# Side-chain swaps in a minibinder against a DUF3219 protein

A tyrosine on one strand of the target, a DUF3219 family protein from Bacillaceae, offers an aromatic ring for packing and a hydroxyl for hydrogen bonding. The surrounding site includes a helix and loops bearing further tyrosines. All structures and outcomes here are computed predictions, and none comes from an experiment.

Target sequence: MKDTVLLNQTELKPYSFKKETADNGAVKITMDFKVHSSNYHEITTLLYNQTLEVNVLGEDLSFKGTIINYSASLTNLYVEGAAGDFHLELLEIQ

Starting binder, 92 residues: GLVELEIEVDKESFHELHEKFLDFLIEQGFSVKISAIIREDGSIYIRFEASNKEDKVEIIITVYEKGDKLNLIIYVTEKFVESIKKILKEFQ

The two are predicted to dock like this:
């Protein structure tokens, strides 16, 4: 079962998730998730927040982070059954 | 080729500008890849790569802080420059 991740109050259910901890204790989260036409604006709006409250449910992990890299592959989301893919890299703010 | 545009926008307006570029591409039926990185000098480099069966579009935005505002250097595939200029007029 994959972890549910909250960015502020937006729920994400990534199909790929990786947690890394640097020597200085900073947490880095890398994840991939699907997006549909019904929520892609909500997701892209998150990308421009300077600070995000990150909660990884199931791992009892919570921190303030920032997006340091993202990429997205957005096909024609209005085609039936179409979904886009997001790749996000989040780094804990020290 | 790519045509260079430059605009100065309020910091709070950049989110809307980014969303309008994305909406323009998606509504035209493009598949869009977006990537962004923060450079060592603090500037932000954003690249839209979009394609459909007939066209390819590249939009590159480099974002520089300039006091209370942002200076944007934008490179746009020539065919789509006028469409992008129309969007940018909303932010001048």
């Amino acid at each position: 079962m994959k972890d549910t991740v909250l960015l502020n109050q937006t729920e994400l259910k990534p199909y790929s998730f990786k947690k890394e901890t640097a020597d200085n204790g900073a947490v880095k989260i890398t994840m991939d998730f699907k997006v549909h036409s019904s929520n892609y604006h909500e997701i892209t709006t998150l990308l421009y927040n300077q600070t995000l409250e990150v909660n990884v449910l199931g791992e009892d992990l919570s921190f303030k982070g920032t997006i340091i890299n993202y990429s997205a592959s957005l096909t024609n989301l209005y085609v039936e059954g179409a979904a886009g893919d997001f790749h996000l890299e989040l780094l804990e703010i020290q | 080729g790519l045509v260079e545009l430059e605009i100065e926008v309020d910091k709070e307006s950049f989110h809307e500008l980014h969303e309008k570029f994305l909406d323009f591409l998606i509504e035209q039926g493009f598949s869009v890849k977006i990537s962004a990185i923060i450079r060592e000098d603090g500037s932000i480099y954003i690249r839209f790569e979009a394609s459909n069966k007939e066209d390819k579009v590249e939009i590159i935005i480099t974002v520089y802080e300039k006091g209370d505002k942002l200076n944007l250097i934008i490179y746009v595939t020539e065919k789509f420059v006028e469409s992008i200029k129309k969007i940018l007029k909303e932010f001048q």

Each candidate is built on the baseline, the best design so far, and compared with it. The starting binder is the first baseline and has no reliably predicted position on the target.

## Ser31 to Trp

Swapping Ser31 to Trp scores level with the baseline. A large aromatic group replaces a small hydroxyl on the binder's second strand, but neither version docks convincingly. Serine stays.

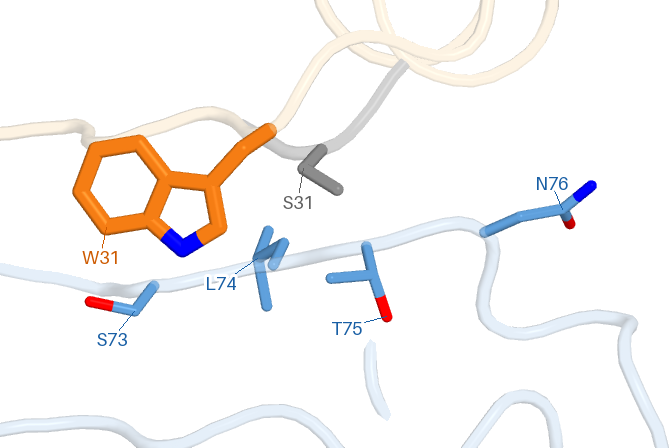
Ser31 to Trp near target Ser73, Leu74, Thr75 and Asn76, with the old side chain gray, the new one orange and target residues blue. Throughout, dashed lines are the polar contacts of just the one model drawn; the description keeps to bonds found in a majority of the models.

## Ile34 to Val

Ile34 to Val makes no appreciable difference. Trimming one carbon from this second-strand residue leaves the binder's placement uncertain, and the swap is dropped.

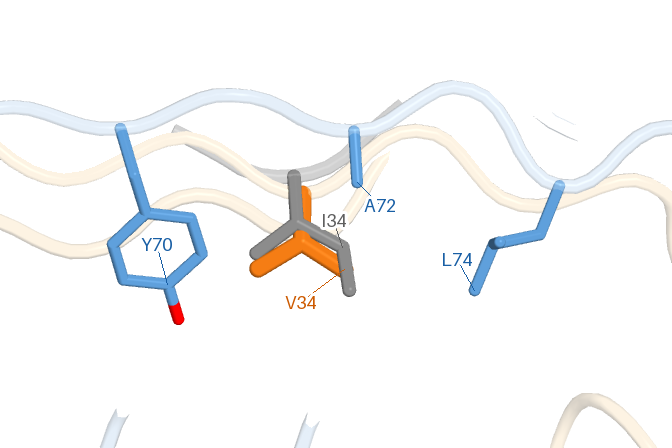
Ile34 to Val, with target Tyr70, Ala72 and Leu74.

## Lys86 to Ala

With Lys86 to Ala, the candidate again ties the baseline. Removing a positive charge from the binder's second helix produces no dependable complex, so lysine remains.

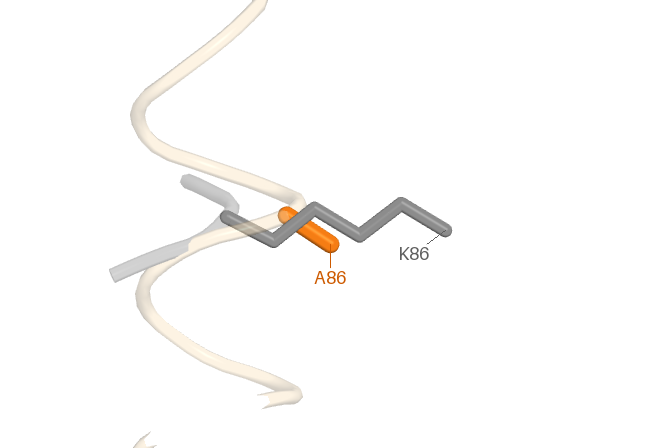
Lys86 to Ala, with no target residue near enough to draw.

## Val32 to Ala, Lys33 to Ala and Ser35 to Lys

Together, Val32 to Ala, Lys33 to Ala and Ser35 to Lys score about the same as the baseline. They shorten two side chains and move a charge along the binder's second strand, yet docking stays unresolved. None is kept.

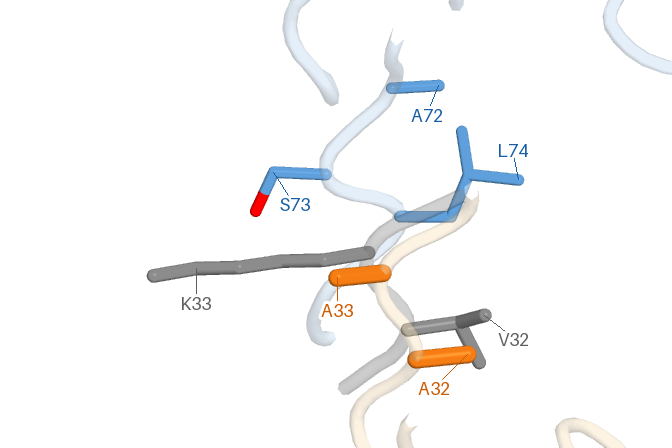
Val32 to Ala and Lys33 to Ala, with target Ala72, Ser73 and Leu74.

## Ile37 to Gln

Ile37 to Gln leaves the standing essentially unchanged. The polar glutamine, also on the second strand, grazes target Ile68 and Asn69, whereas the isoleucine version has no settled placement. Such light contact apparently adds little, and the baseline holds.

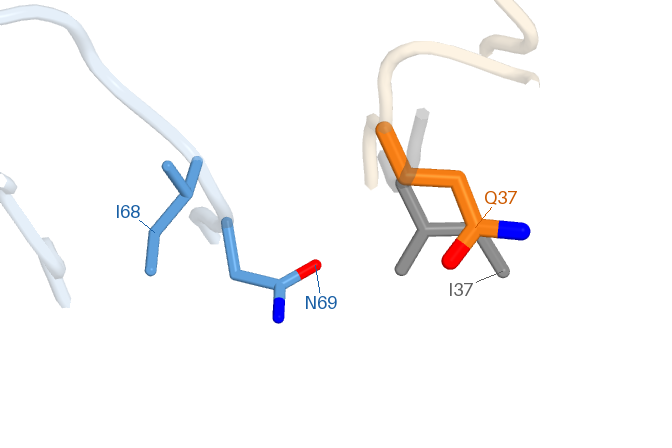
Ile37 to Gln, with target Ile68 and Asn69.

## Ser35 to Ala

Ser35 to Ala scores neither above nor below the baseline. With or without this second-strand hydroxyl, the binder lacks a trustworthy position, and the swap is set aside.

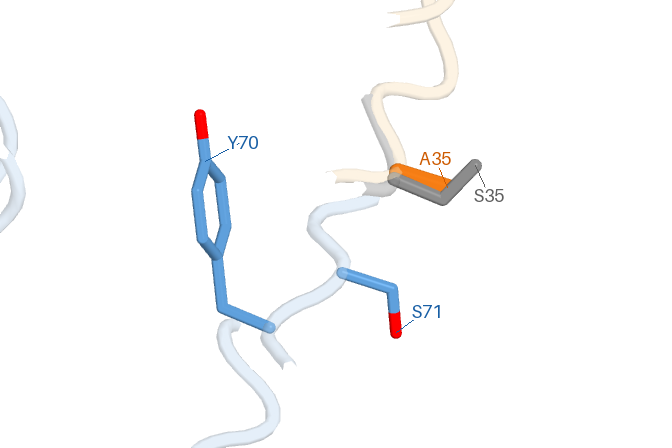
Ser35 to Ala, with target Tyr70 and Ser71.

## His15 to Gln

His15 to Gln scores above the baseline and is carried forward. The binder now has a defined placement, in which Gln15 on its first helix packs against target Thr45 and hydrogen-bonds to it. A flexible amide may meet the threonine on the target's helix more easily than a histidine ring can.

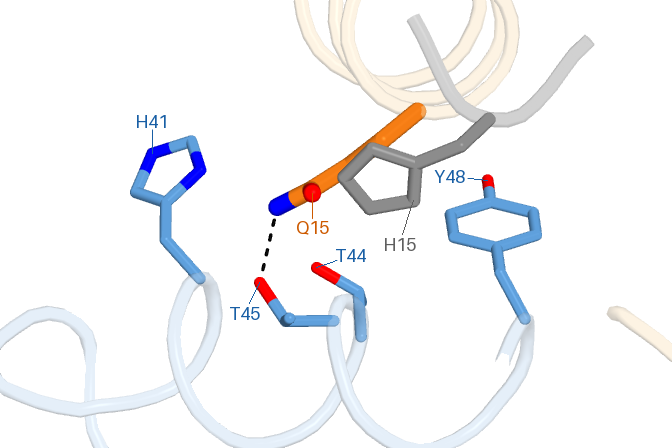
His15 to Gln, with target His41, Thr44, Thr45 and Tyr48.

## Ala36 to Gly

The Ala36 to Gly candidate comes out even with the baseline. Alanine, on the binder's second strand, packs against target Tyr70 and forms a backbone hydrogen bond with it, while glycine keeps only the bond. Binder Glu19 also loses its hydrogen bonds to target His41 and Thr44. The contacts do not explain why these losses cost so little. Alanine is retained.

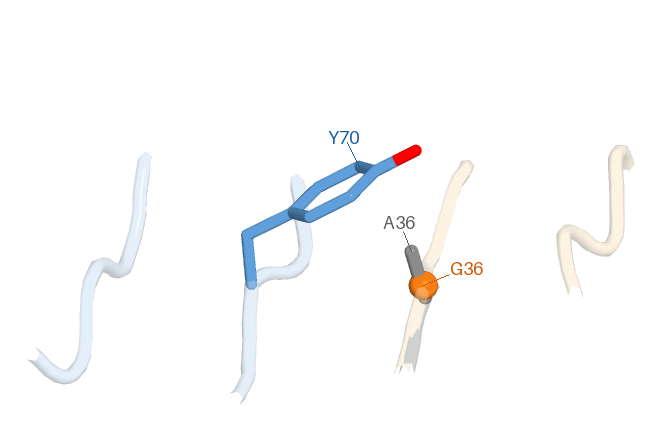
Ala36 to Gly, with target Tyr70.

## Lys33 to Leu

Lys33 to Leu scores below the baseline and is discarded. The lysine only brushes target Ala72 and Ser73, yet with leucine the docking becomes uncertain again. So faint a contact hardly accounts for this, though a charged side chain may suit this strand position better than a hydrophobic one.

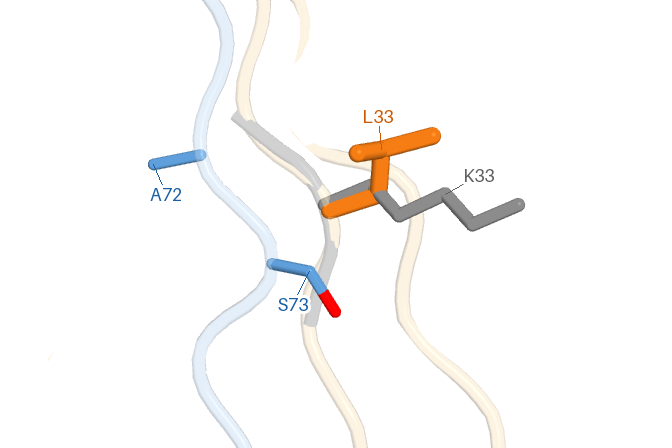
Lys33 to Leu, with target Ala72 and Ser73.

## Tyr64 to Leu

Tyr64 to Leu lifts the candidate above the baseline, which it replaces. Neither residue, on the binder's fourth strand, touches the target consistently, but binder Ile38 gains packing against target Ile68. The effect is probably indirect, perhaps a change in how the binder's sheet settles.

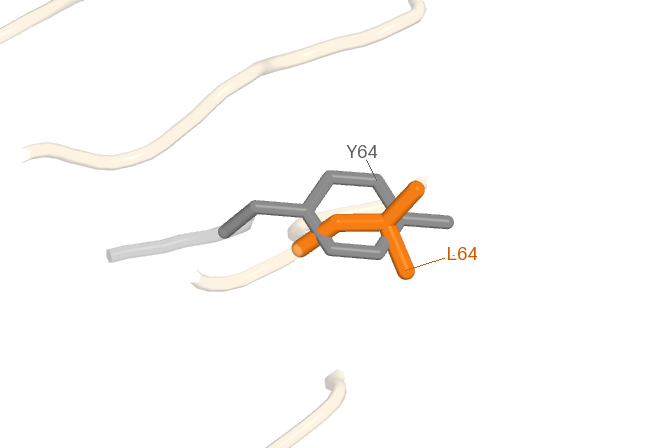
Tyr64 to Leu, with no target residue within drawing range.

## Ile26 to Arg, Val32 to Ile and Ile44 to Asn

The combination of Ile26 to Arg, Val32 to Ile and Ile44 to Asn falls below the baseline. On the binder's first helix, Arg26 gives up isoleucine's packing on target Tyr78 and instead packs and hydrogen-bonds with target Tyr40. Ile32 preserves the backbone bond to target Leu74. On the third strand, Asn44 loses isoleucine's contact with target Tyr48.

Binder Ile46 also leaves Tyr48, and binder Glu19 loses its bond to target Thr44, although binder Gln15 and Ile34 gain packing on Tyr48 and Leu74 respectively. Reduced hydrophobic cover of the tyrosines is a plausible cause, but no single swap can be blamed. All three are dropped.

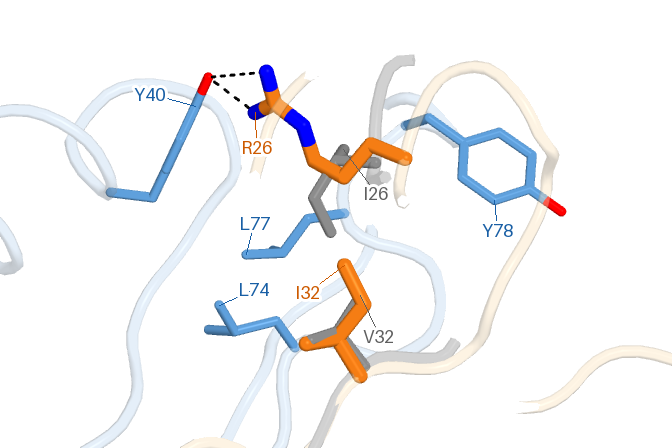
Ile26 to Arg and Val32 to Ile, with target Tyr40, Leu74, Leu77 and Tyr78.

## Glu27 to Arg

Glu27 to Arg scores far above the baseline and is adopted. Both side chains pack against target Tyr78 from the first helix, so much of the change lies around them. Binder Asp23 switches its hydrogen bond from target Tyr40 to Tyr78, while binder His18 bonds to Tyr40 and binder Ser31 to target Thr75. Arginine's positive charge may suit the aromatic ring, and may also steady Asp23, one helical turn away, where glutamate would repel it.

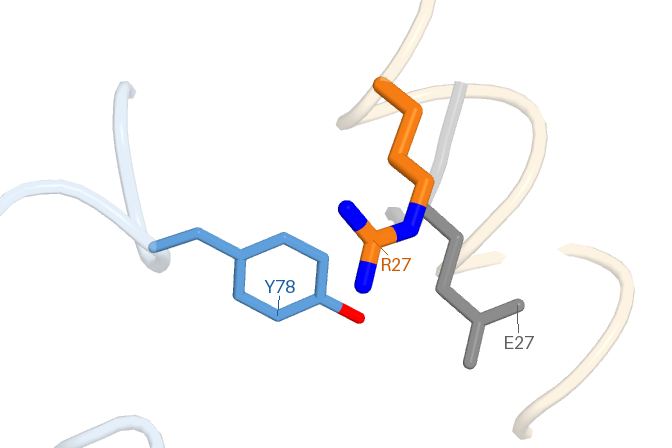
Glu27 to Arg, with target Tyr78.

## Ala36 to Gly on the Arg27 baseline

Made on the current baseline, Ala36 to Gly scores far below it. Glycine again keeps the backbone bond to target Tyr70 and loses the packing. Binder Gln15 and Glu19 stop packing on target Thr44, and the Asp23 bond to target Tyr78 disappears. New contacts from Gln15 to target His41 and Tyr48, and from binder Ser35 to target Ser71, evidently do not compensate.

Since the same swap is neutral on the earlier baseline, the methyl group and the stiffer backbone of alanine may matter only once the interface is more developed. Alanine stays.

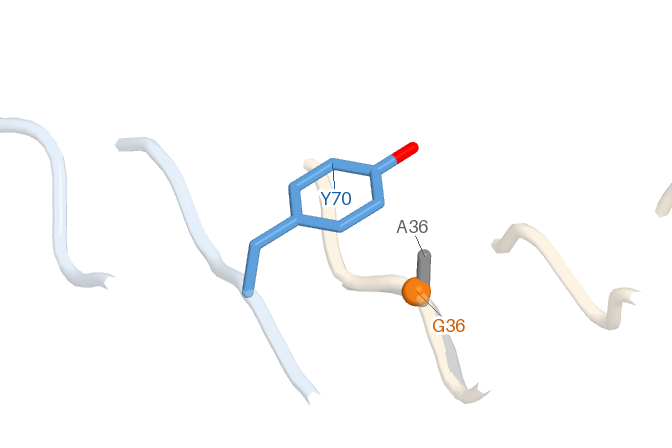
Ala36 to Gly on the Arg27 baseline, with target Tyr70.

## Ile46 to Glu

Ile46 to Glu drops the candidate far below the baseline. Isoleucine, on the binder's third strand, packs against target Tyr48, whereas glutamate hydrogen-bonds to Tyr48 and Tyr70. Binder Ile34 gains packing on Tyr70, but Gln15 loses its packing on target Thr44 and Thr45, and His18 its bond to target Tyr40. Partly burying a charge probably costs more than the new bonds return. The swap is rejected.

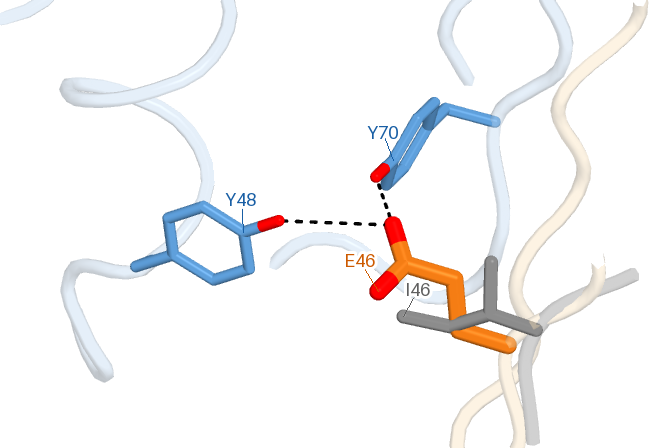
Ile46 to Glu, with target Tyr48 and Tyr70.

## Glu19 to Leu

Glu19 to Leu also lands far below the baseline and is not kept. From the first helix, glutamate both packs and hydrogen-bonds with target His41 and Thr44. Leucine packs on target Tyr40 and His41, but its side chain cannot form those bonds. Binder Arg27 and Ile44 also lose their packing on target Tyr78 and Tyr48 respectively, which suggests that this polar contact helps position the wider interface.

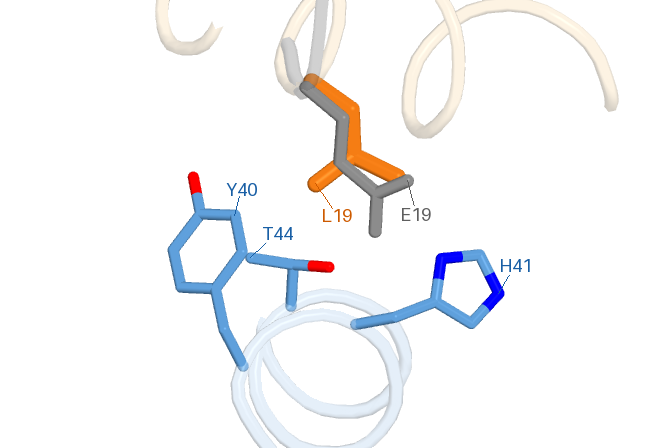
Glu19 to Leu, with target Tyr40, His41 and Thr44.

## Ile26 to Phe, Ser31 to Asp and Glu65 to Lys

Ile26 to Phe, Ser31 to Asp and Glu65 to Lys jointly score above the baseline, and all are kept. Where Ile26 packs only on target Tyr78, Phe26 reaches Leu74, Asn76, Leu77 and Tyr78, and its backbone hydrogen-bonds to Asn76. Asp31 still packs on target Thr75 but trades serine's bond to it for one to the Asn76 backbone. Position 65, on the fourth strand, only skims target Gln50 in either form.

Elsewhere, the backbone of binder Phe30 bonds to Asn76 and binder Ile34 packs on target Tyr70, while Gln15 loses its bond to target Thr45. A fuller fit against the target's loop is a likely explanation, though the swaps are not tested separately.

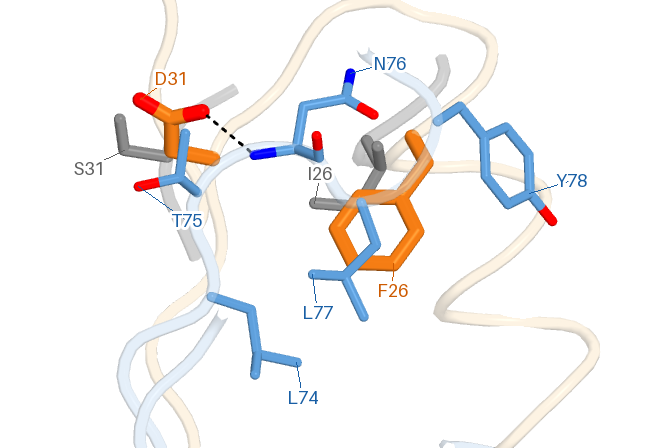
Ile26 to Phe and Ser31 to Asp, with target Leu74, Thr75, Asn76, Leu77 and Tyr78.

## The resulting design and the target's preferences

This last candidate is the best overall, scoring far above the start with a confidently predicted interface. It carries His15 to Gln, Ile26 to Phe, Glu27 to Arg, Ser31 to Asp, Tyr64 to Leu and Glu65 to Lys.

Final binder: GLVELEIEVDKESFQELHEKFLDFLFRQGFDVKISAIIREDGSIYIRFEASNKEDKVEIIITVLKKGDKLNLIIYVTEKFVESIKKILKEFQ

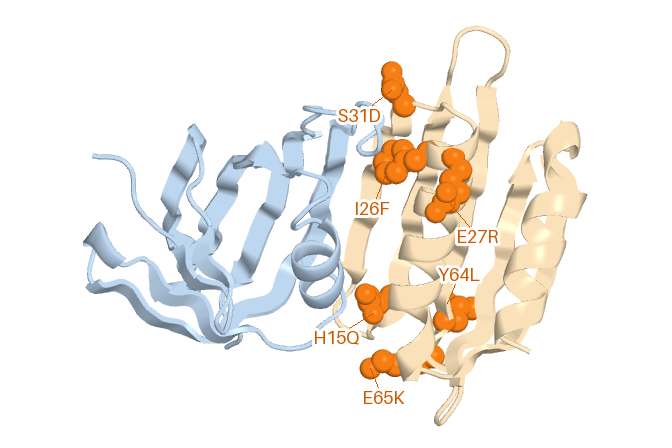
The whole final complex, with the target pale blue, the binder pale orange and side chains that differ from the start as orange spheres.

The predictions favor a binder that pairs a strand with the target's strand and lays a helix alongside. Binder Val32, Ile34, Ala36 and Ile38 form backbone hydrogen bonds with target Leu74, Ala72, Tyr70 and Ile68 respectively, and Ile34 and Ala36 also cover Tyr70.

Against the target's helix, the preference is for polar side chains, with Gln15 resting on Thr44 and Thr45 and Glu19 bonding to His41 and Thr44. Target Tyr48 takes packing from binder Phe14, His18 and Ile44, and a hydrogen bond from His18. At the loop, binder Asp23 and Arg27 engage Tyr78. Binder Leu22 covers Leu74, the large ring of Phe26 spans Leu74 to Tyr78, and Asp31 bonds to the Asn76 backbone, although the last two are supported only as part of a group. Away from the interface, leucine is preferred to tyrosine at binder position 64.

The predictions disfavor leucine at binder positions 19 and 33, glutamate in place of the hydrophobic Ile46, and glycine at 36 once the interface is well developed. Around the target's tyrosines, they suggest preserving hydrophobic packing and adding hydrogen bonds only where that packing survives.